# Editing a nanobody against GTNG_0708

The target was the UPF0738 protein GTNG_0708 from Geobacillus thermodenitrificans.

Target sequence: MSNKVTVERAERKDGRLWLYADNVPVPLVHVTPKRHMLVDSDALAFVYILETDDRFLYVIIPKQWWPELKAAFAEGEPIWLESEGMALELEQFGEELAYLLENIRDNANYGETFEQAVQEVFFAE

Starting nanobody, numbered sequentially along its chain: QWQLVESGGGLVQAGGSLRLSCTASGRTSSPDLMGWYRQTAGNEREWVAYIFIRGLTSYADSVKGRFTISRDNAKNTVYLQMNSLKPEDTAVYYCAAGTISLILKPDYEESLSWGQGTPVTVSS

The predicted pose of the binder on its target:
Amino acid sequence: MSNKVTVERAERKDGRLWLYADNVPVPLVHVTPKRHMLVDSDALAFVYILETDDRFLYVIIPKQWWPELKAAFAEGEPIWLESEGMALELEQFGEELAYLLENIRDNANYGETFEQAVQEVFFAE
Amino acid sequence: QWQLVESGGGLVQAGGSLRLSCTASGRTSSPDLMGWYRQTAGNEREWVAYIFIRGLTSYADSVKGRFTISRDNAKNTVYLQMNSLKPEDTAVYYCAAGTISLILKPDYEESLSWGQGTPVTVSS
Repeated sequence: MSNKVTVERAERKDGRLWLYADNVPVPLVHVTPKRHMLVDSDALAFVYILETDDRFLYVIIPKQWWPELKAAFAEGEPIWLESEGMALELEQFGEELAYLLENIRDNANYGETFEQAVQEVFFAE
Repeated sequence: QWQLVESGGGLVQAGGSLRLSCTASGRTSSPDLMGWYRQTAGNEREWVAYIFIRGLTSYADSVKGRFTISRDNAKNTVYLQMNSLKPEDTAVYYCAAGTISLILKPDYEESLSWGQGTPVTVSS
């Protein structure tokens, strides 16, 4: 079945960016952040990888939340996932995002649509 | 879709080693995810290991410590080093590959590119 955890709401609060999802299939205490991000260029999304006992979960952060990511990234704020009253820091998120943003700017392999979307949100004046 | 070709299977004594390889072709980009599954007669395919394009790996509990997955992105090739083999490791081993977009779908395994399989027999 789907291992996708889609962020439904994001807000900056108390020096953190909070990402909210209500479809995490296990309690967050049983989840390990893998300090690893990828890009889903077709969906215009960043993907942060989590691991449970036996599988990966993929935290999907679509373009609608990228302004909040940009603001948090600019201030060095940690990124936290909240689900059902539990919280988990997405460790190394800032470092992974920085790597992806730099790699996208210098690399045509992501496609024009995705590159343009990143430029519009993260690198506009 | 990638076209996947496995090699390296065969007959080996328990305690021995084999190295499987699988090369992806048919597209210029490297798969975001490559991995191995195995299947015994009358059973469903069982996941063995995954490796992501940036090197993150994961293993089934039954093979942790004995199997190592690696990849060479320049060759679009994934390897499975299988050490300390047991008779229960006897199976047909299948290579799988996909993009992030595909692996995010609910029934993603049906959407992966699959090899035709390489048989491994571990004798006691």

All structures and outcomes were computed by predicting and comparing complexes, and none was measured.

## Design 1

The binder edits Phe52→Leu/Ile100→Val reduced predicted binding. In CDR2, Phe52 had rested on a hydrophobic patch formed by target Leu38, Ile49, Phe56 and Tyr58, while the smaller leucine reached only Ile49 and Phe56. In CDR3, Val100 kept the contacts with target Leu38 and Asp40. Trimming both side chains may have left the patch underfilled, even though binder Tyr50 newly engaged target Phe56.

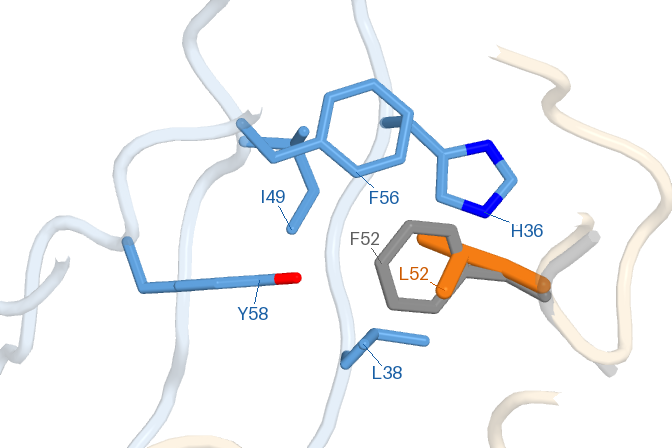
Phe52→Leu, with the old side chain in gray, the new one in orange, and target His36, Leu38, Ile49, Phe56 and Tyr58 in blue. These views use one predicted model apiece and draw its polar contacts as dashes; only those that persist from model to model count as bonds in the text.

## Design 2

With Thr57→Trp/Pro106→Thr, predicted binding was reduced. Despite its bulk, Trp57 in CDR2 only grazed target Phe56, as threonine had. In CDR3, position 106 lost its contact with target Ser2, and binder Ile103 and Leu104 came off target Tyr58 and Ile60, respectively. The rigid proline may have helped shape this loop, although its effect was not isolated.

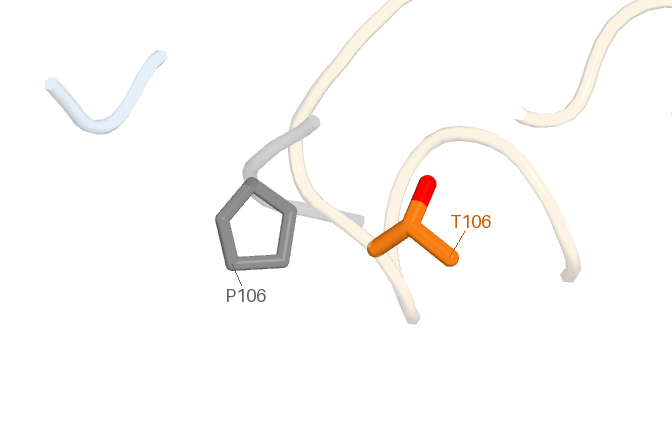
Pro106→Thr, with the old binder laid onto the new pose and no target residue near enough to draw.

## Design 3

Ser29→Phe/Lys105→Ser/Tyr108→Phe reduced predicted binding relative to the parent sequence, which was still the starting nanobody. None of the replaced residues, Ser29 in CDR1 and the others in CDR3, had touched the target consistently. Afterwards Phe108 brushed target Asn3 and binder Tyr50 met target Phe56. These contacts did not explain the loss.

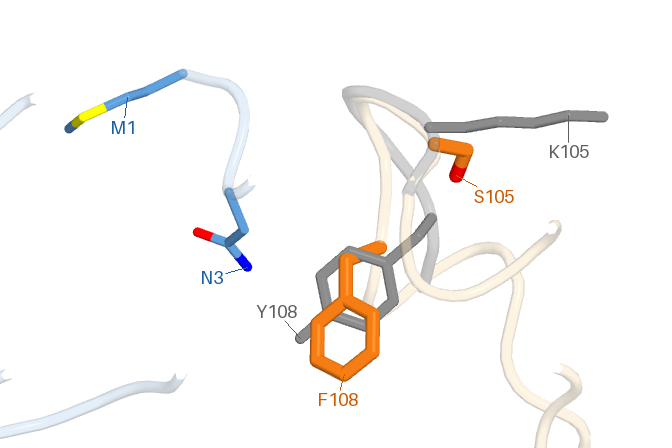
Tyr108→Phe and Lys105→Ser, with target Met1 and Asn3.

## Design 4

The CDR3 edits Ile100→Lys/Leu104→Gln/Tyr108→Met greatly reduced predicted binding. Ile100 had lain against target Leu38 and Asp40, and Leu104 against target Asp40, Tyr58 and Ile60, while Tyr108 had no stable contact. The edited binder could not be placed reliably, so its contacts were unknown. Making two hydrophobic contact residues polar was a plausible cause, even with an acidic target residue available to the lysine.

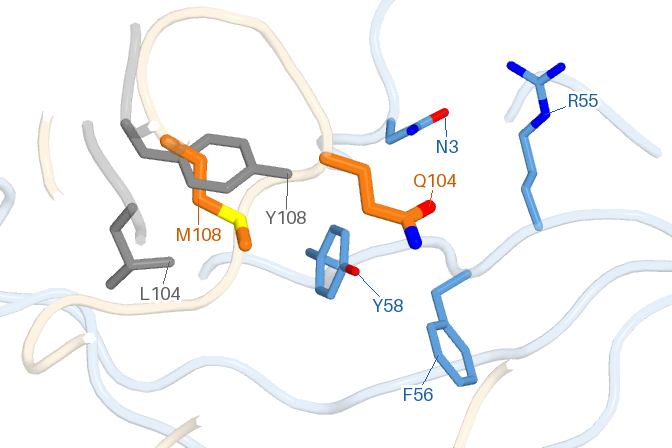
Leu104→Gln and Tyr108→Met, with the old binder laid onto the new pose and target Asn3, Arg55, Phe56 and Tyr58 drawn.

## Design 5

After Ile53→Met/Arg54→Tyr/Pro106→Leu, predicted binding was sharply reduced. Arg54 in CDR2 had formed a salt bridge with target Glu96, hydrogen-bonded to the Met37 backbone and leaned on His36 and Tyr99. The uncharged tyrosine kept only Tyr99. Neither Met53 nor Leu106 held a steady contact, and binder Phe52 lost target Ile49 and Tyr58. Removing the arginine's polar interactions probably contributed, though the three edits could not be separated.

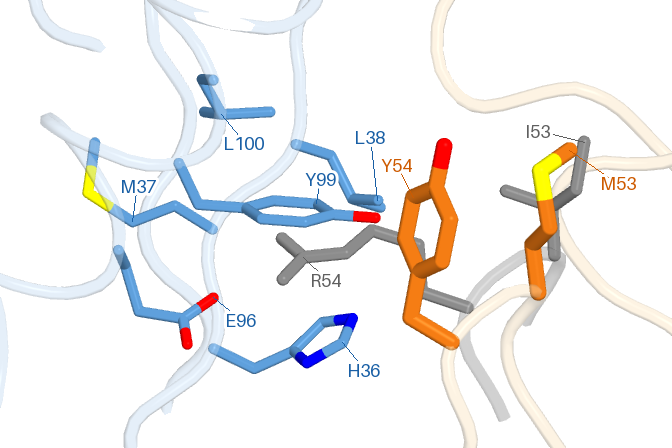
Arg54→Tyr and Ile53→Met, with target residues including His36, Met37, Glu96 and Tyr99.

## Design 6

Phe52→Leu/Leu102→Asp/Ser111→Asn improved predicted binding, and this design became the parent sequence. Leu52 gave up target Tyr58 but kept Leu38, Ile49 and Phe56. CDR3 positions 102 and 111 had no lasting target contact before or after, so the contacts did not account for the gain. Because Leu52 also appeared in design 1, the opposite outcomes probably depended on the accompanying edits.

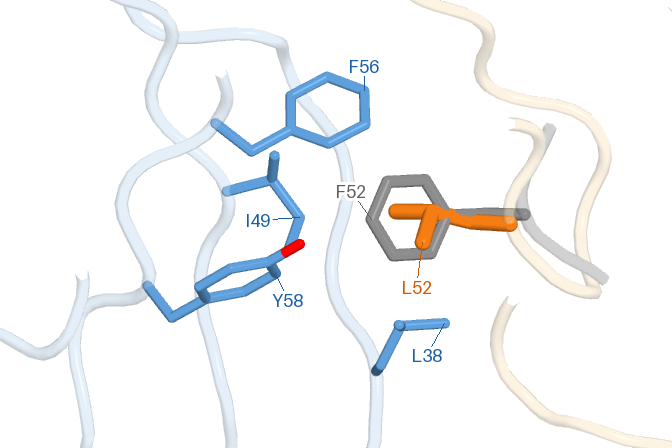
Phe52→Leu, with target Leu38, Ile49, Phe56 and Tyr58.

## Design 7

On the new parent sequence, Ile53→Phe/Leu104→Phe/Tyr108→Lys reduced predicted binding by a wide margin. Leu104 had sat against target Lys4, Tyr58 and Ile60, whereas Ile53 had only skimmed target Leu38, and Tyr108 target Asn3 and Arg55. No dependable pose emerged for the variant. The added rings may have crowded the interface, but the new lysine could also have contributed.

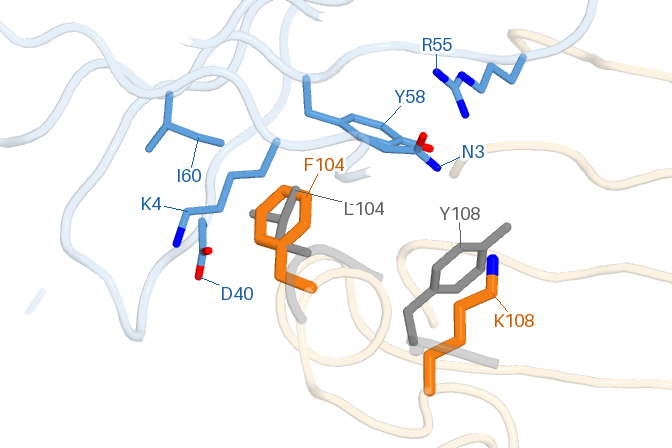
Leu104→Phe and Tyr108→Lys, with target residues including Asn3, Lys4, Tyr58 and Ile60.

## Design 8

When Leu56→Lys/Thr57→Met/Ser101→Asn was introduced, predicted binding was greatly reduced. Leu56 in CDR2 had covered target Lys34, His36, Ile49 and Phe56. Thr57 had made only glancing contacts, and Ser101 in CDR3 had hydrogen-bonded to target Asp40. The new complex was too uncertain to interpret. A lysine at 56 would probably bring charge onto a hydrophobic surface beside target Lys34, one possible reason for the loss.

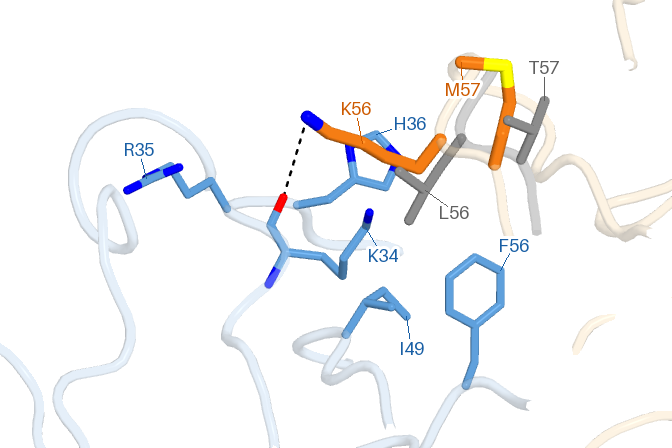
Leu56→Lys and Thr57→Met, with target Lys34, Arg35, His36, Ile49 and Phe56.

## Design 9

The single edit Arg54→Thr reduced predicted binding. The short threonine only brushed target His36 and Leu38, giving up the Glu96 salt bridge, the Met37 backbone hydrogen bond and the Tyr99 contact. Binder Ser101 also lost its hydrogen bond to target Asp40. This design isolated the value of Arg54, which likely came from combining a long reach with a positive, hydrogen-bonding tip.

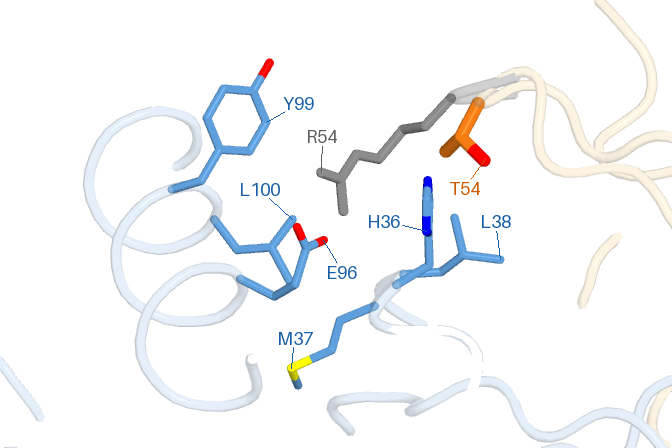
Arg54→Thr, with target residues including His36, Met37, Leu38, Glu96 and Tyr99.

## Design 10

Ile100→Pro/Leu104→Thr left predicted binding greatly reduced. In the parent sequence, Ile100 had touched target Asp40, Val47 and Tyr58, whereas proline met Val39 and Asp40. Thr104 retained target Tyr58 and Ile60 but lost Lys4, and binder Arg54 came away from target Leu38. Proline has little reach and restricts the backbone, either of which could have disturbed the fit of CDR3.

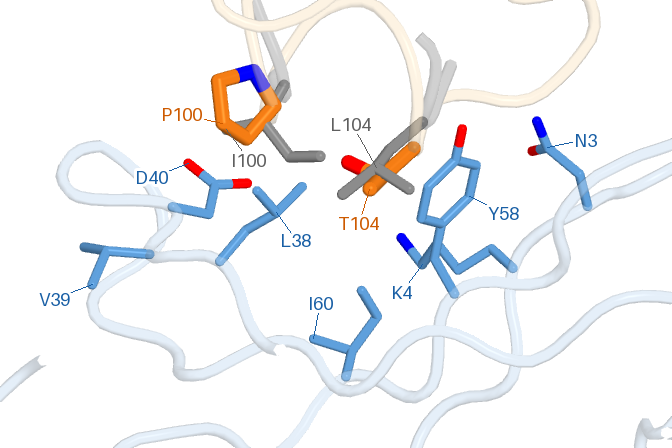
Leu104→Thr and Ile100→Pro, with target residues including Lys4, Val39, Asp40, Tyr58 and Ile60.

## Design 11

Leu104→Thr alone improved predicted binding and was carried forward. Threonine stayed against target Lys4 and Tyr58 while releasing Ile60, and binder Tyr108 settled onto target Asn3. A smaller, partly polar side chain may have suited this spot near the target's N-terminus. Since design 10 differed only by Ile100→Pro, the comparison traced that design's large loss to the proline.

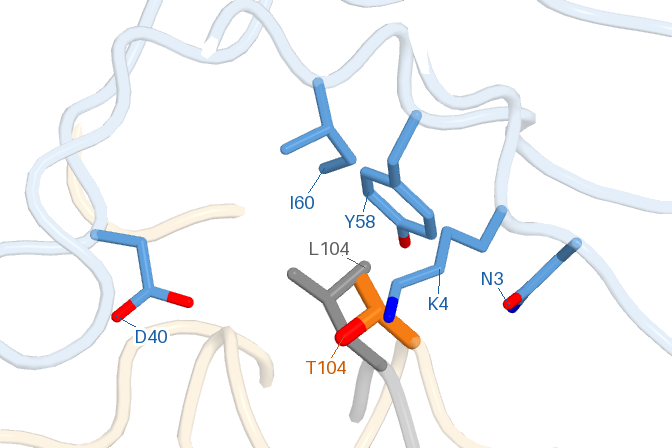
Leu104→Thr, with target Asn3, Lys4, Asp40, Tyr58 and Ile60.

## Design 12

With Thr104→Leu/Asp107→Asn/Tyr108→Phe in CDR3, predicted binding was essentially unchanged, and the parent sequence was retained. The restored leucine regained target Ile60 and made a backbone hydrogen bond to target Ser2. Asn107 bonded to the backbone of target Met1 just as aspartate had, suggesting that this bond needed no charge. Phe108 lost target Asn3, and binder Tyr50 and Ile100 lost target Phe56 and Tyr58, respectively. The gains and losses may have cancelled.

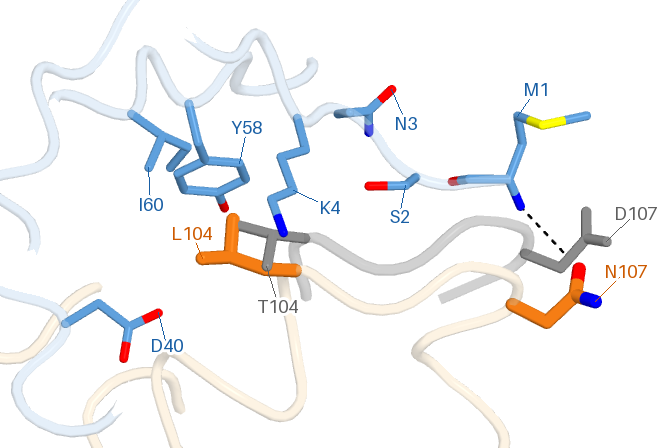
Thr104→Leu and Asp107→Asn, with target residues including Met1, Ser2, Lys4, Tyr58 and Ile60.

## Design 13

The pair Lys105→Ser/Tyr108→Phe improved predicted binding and entered the parent sequence. Lys105 had grazed target Met1 and Asn3, and Tyr108 had rested on Asn3. Both replacements touched Asn3 only lightly, so no new contact explained the gain. The same edits had been part of design 3, suggesting that either Ser29→Phe or the earlier sequence background lay behind that loss.

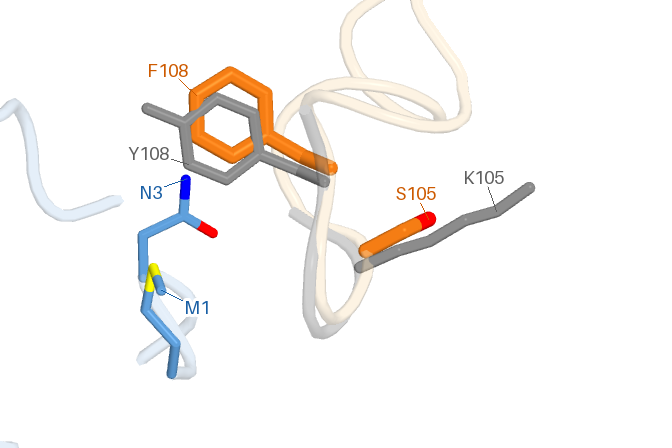
Tyr108→Phe and Lys105→Ser, shown with target Met1 and Asn3.

## Design 14

Ile100→Asn by itself sharply reduced predicted binding. Isoleucine had lain against target Asp40 and Val47, while asparagine met Leu38 and hydrogen-bonded to the Val39 backbone. Binder Ser101 and Thr104 gained hydrogen bonds to target Asp42 and Asp40, respectively. In CDR2, however, Tyr50 and Leu52 both lost target Phe56, and Leu52 also lost target Ile49. The extra polar bonds apparently could not make up for the lost hydrophobic packing.

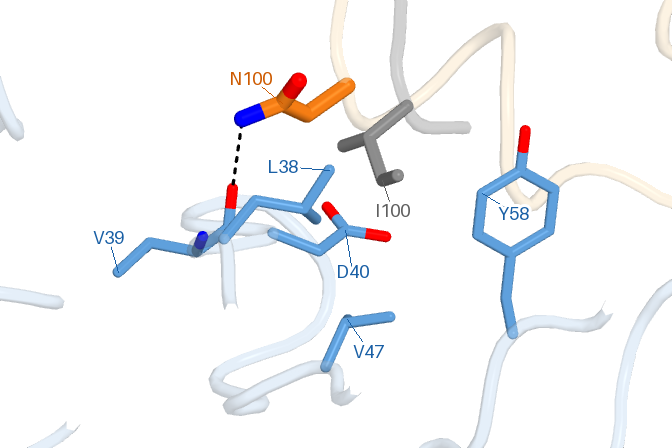
Ile100→Asn, with target Leu38, Val39, Asp40, Val47 and Tyr58.

## Design 15

Following Ser58→Tyr/Ser105→Thr/Phe108→Asn, predicted binding was reduced. Ser58 in CDR2 had hydrogen-bonded to target Glu51 and touched Phe56. Tyrosine lost that bond but spread over target Glu51, Asp54, Arg55 and Phe56, bonding to the backbones of Asp53 and Arg55. Meanwhile, binder Trp47, Tyr50 and Ile100 lost target Asp54, Phe56 and Val47, respectively. Positions 105 and 108 remained peripheral. The larger ring may have gained contacts at the expense of other residues, though it was not tested alone.

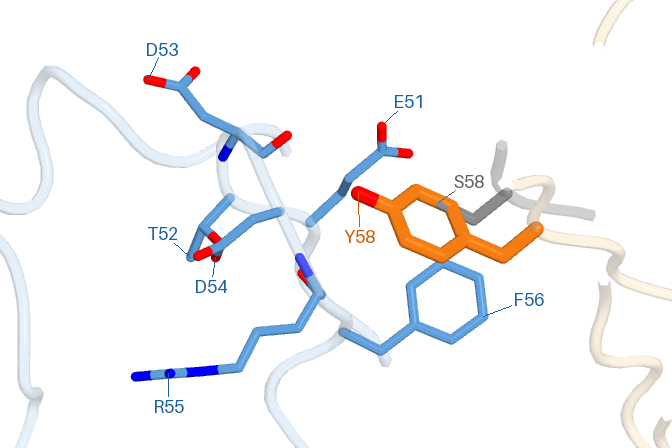
Ser58→Tyr, with target residues including Glu51, Asp53, Asp54, Arg55 and Phe56.

## Final sequence

Design 13 was the best overall, with a confidently modelled interface and greatly improved predicted binding over the start. It carried Phe52→Leu/Leu102→Asp/Leu104→Thr/Lys105→Ser/Tyr108→Phe/Ser111→Asn.

Final nanobody: QWQLVESGGGLVQAGGSLRLSCTASGRTSSPDLMGWYRQTAGNEREWVAYILIRGLTSYADSVKGRFTISRDNAKNTVYLQMNSLKPEDTAVYYCAAGTISDITSPDFEENLSWGQGTPVTVSS

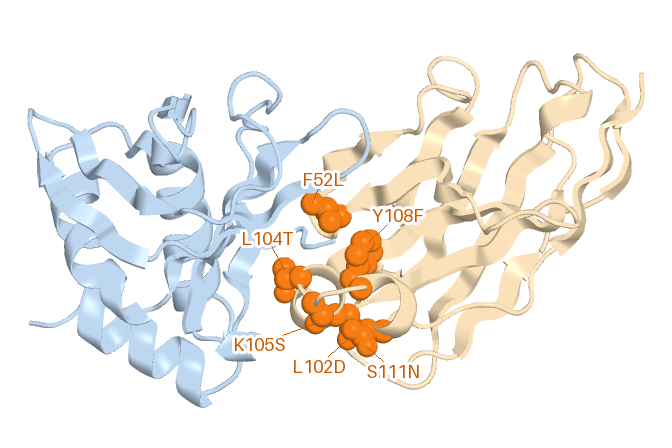
The whole final complex, with the target in pale blue, the binder in pale orange and the side chains that differ from the start as orange spheres.

## What this target wants from a binder

The predictions favored hydrophobic CDR2 side chains over the target's strands, with Leu52 and Leu56 on target Ile49 and Phe56, and Tyr50 also on Phe56. Beside them, they favored a long, positive residue at 54, where arginine reached target Glu96 and the Met37 backbone. The small Ser58 supplied a hydrogen bond to target Glu51, and framework Trp47 met target Asp54.

In CDR3, the predictions favored isoleucine at 100, against target Asp40 and Val47, and a compact threonine at 104, against target Lys4 and Tyr58. Ile103, which was never edited, added contacts with target Tyr58 and Asn3. Edits at 102, 105, 108 and 111 accompanied gains with little direct contact, and their individual roles stayed unresolved.

The clearest things to avoid were asparagine or proline at 100 and threonine in place of Arg54. Combined edits argued, less firmly, against charge at 56 and aromatic rings at 53, 54, 58 or 104. Overall, the predictions favored keeping the hydrophobic packing of both loops over adding hydrogen bonds at its expense.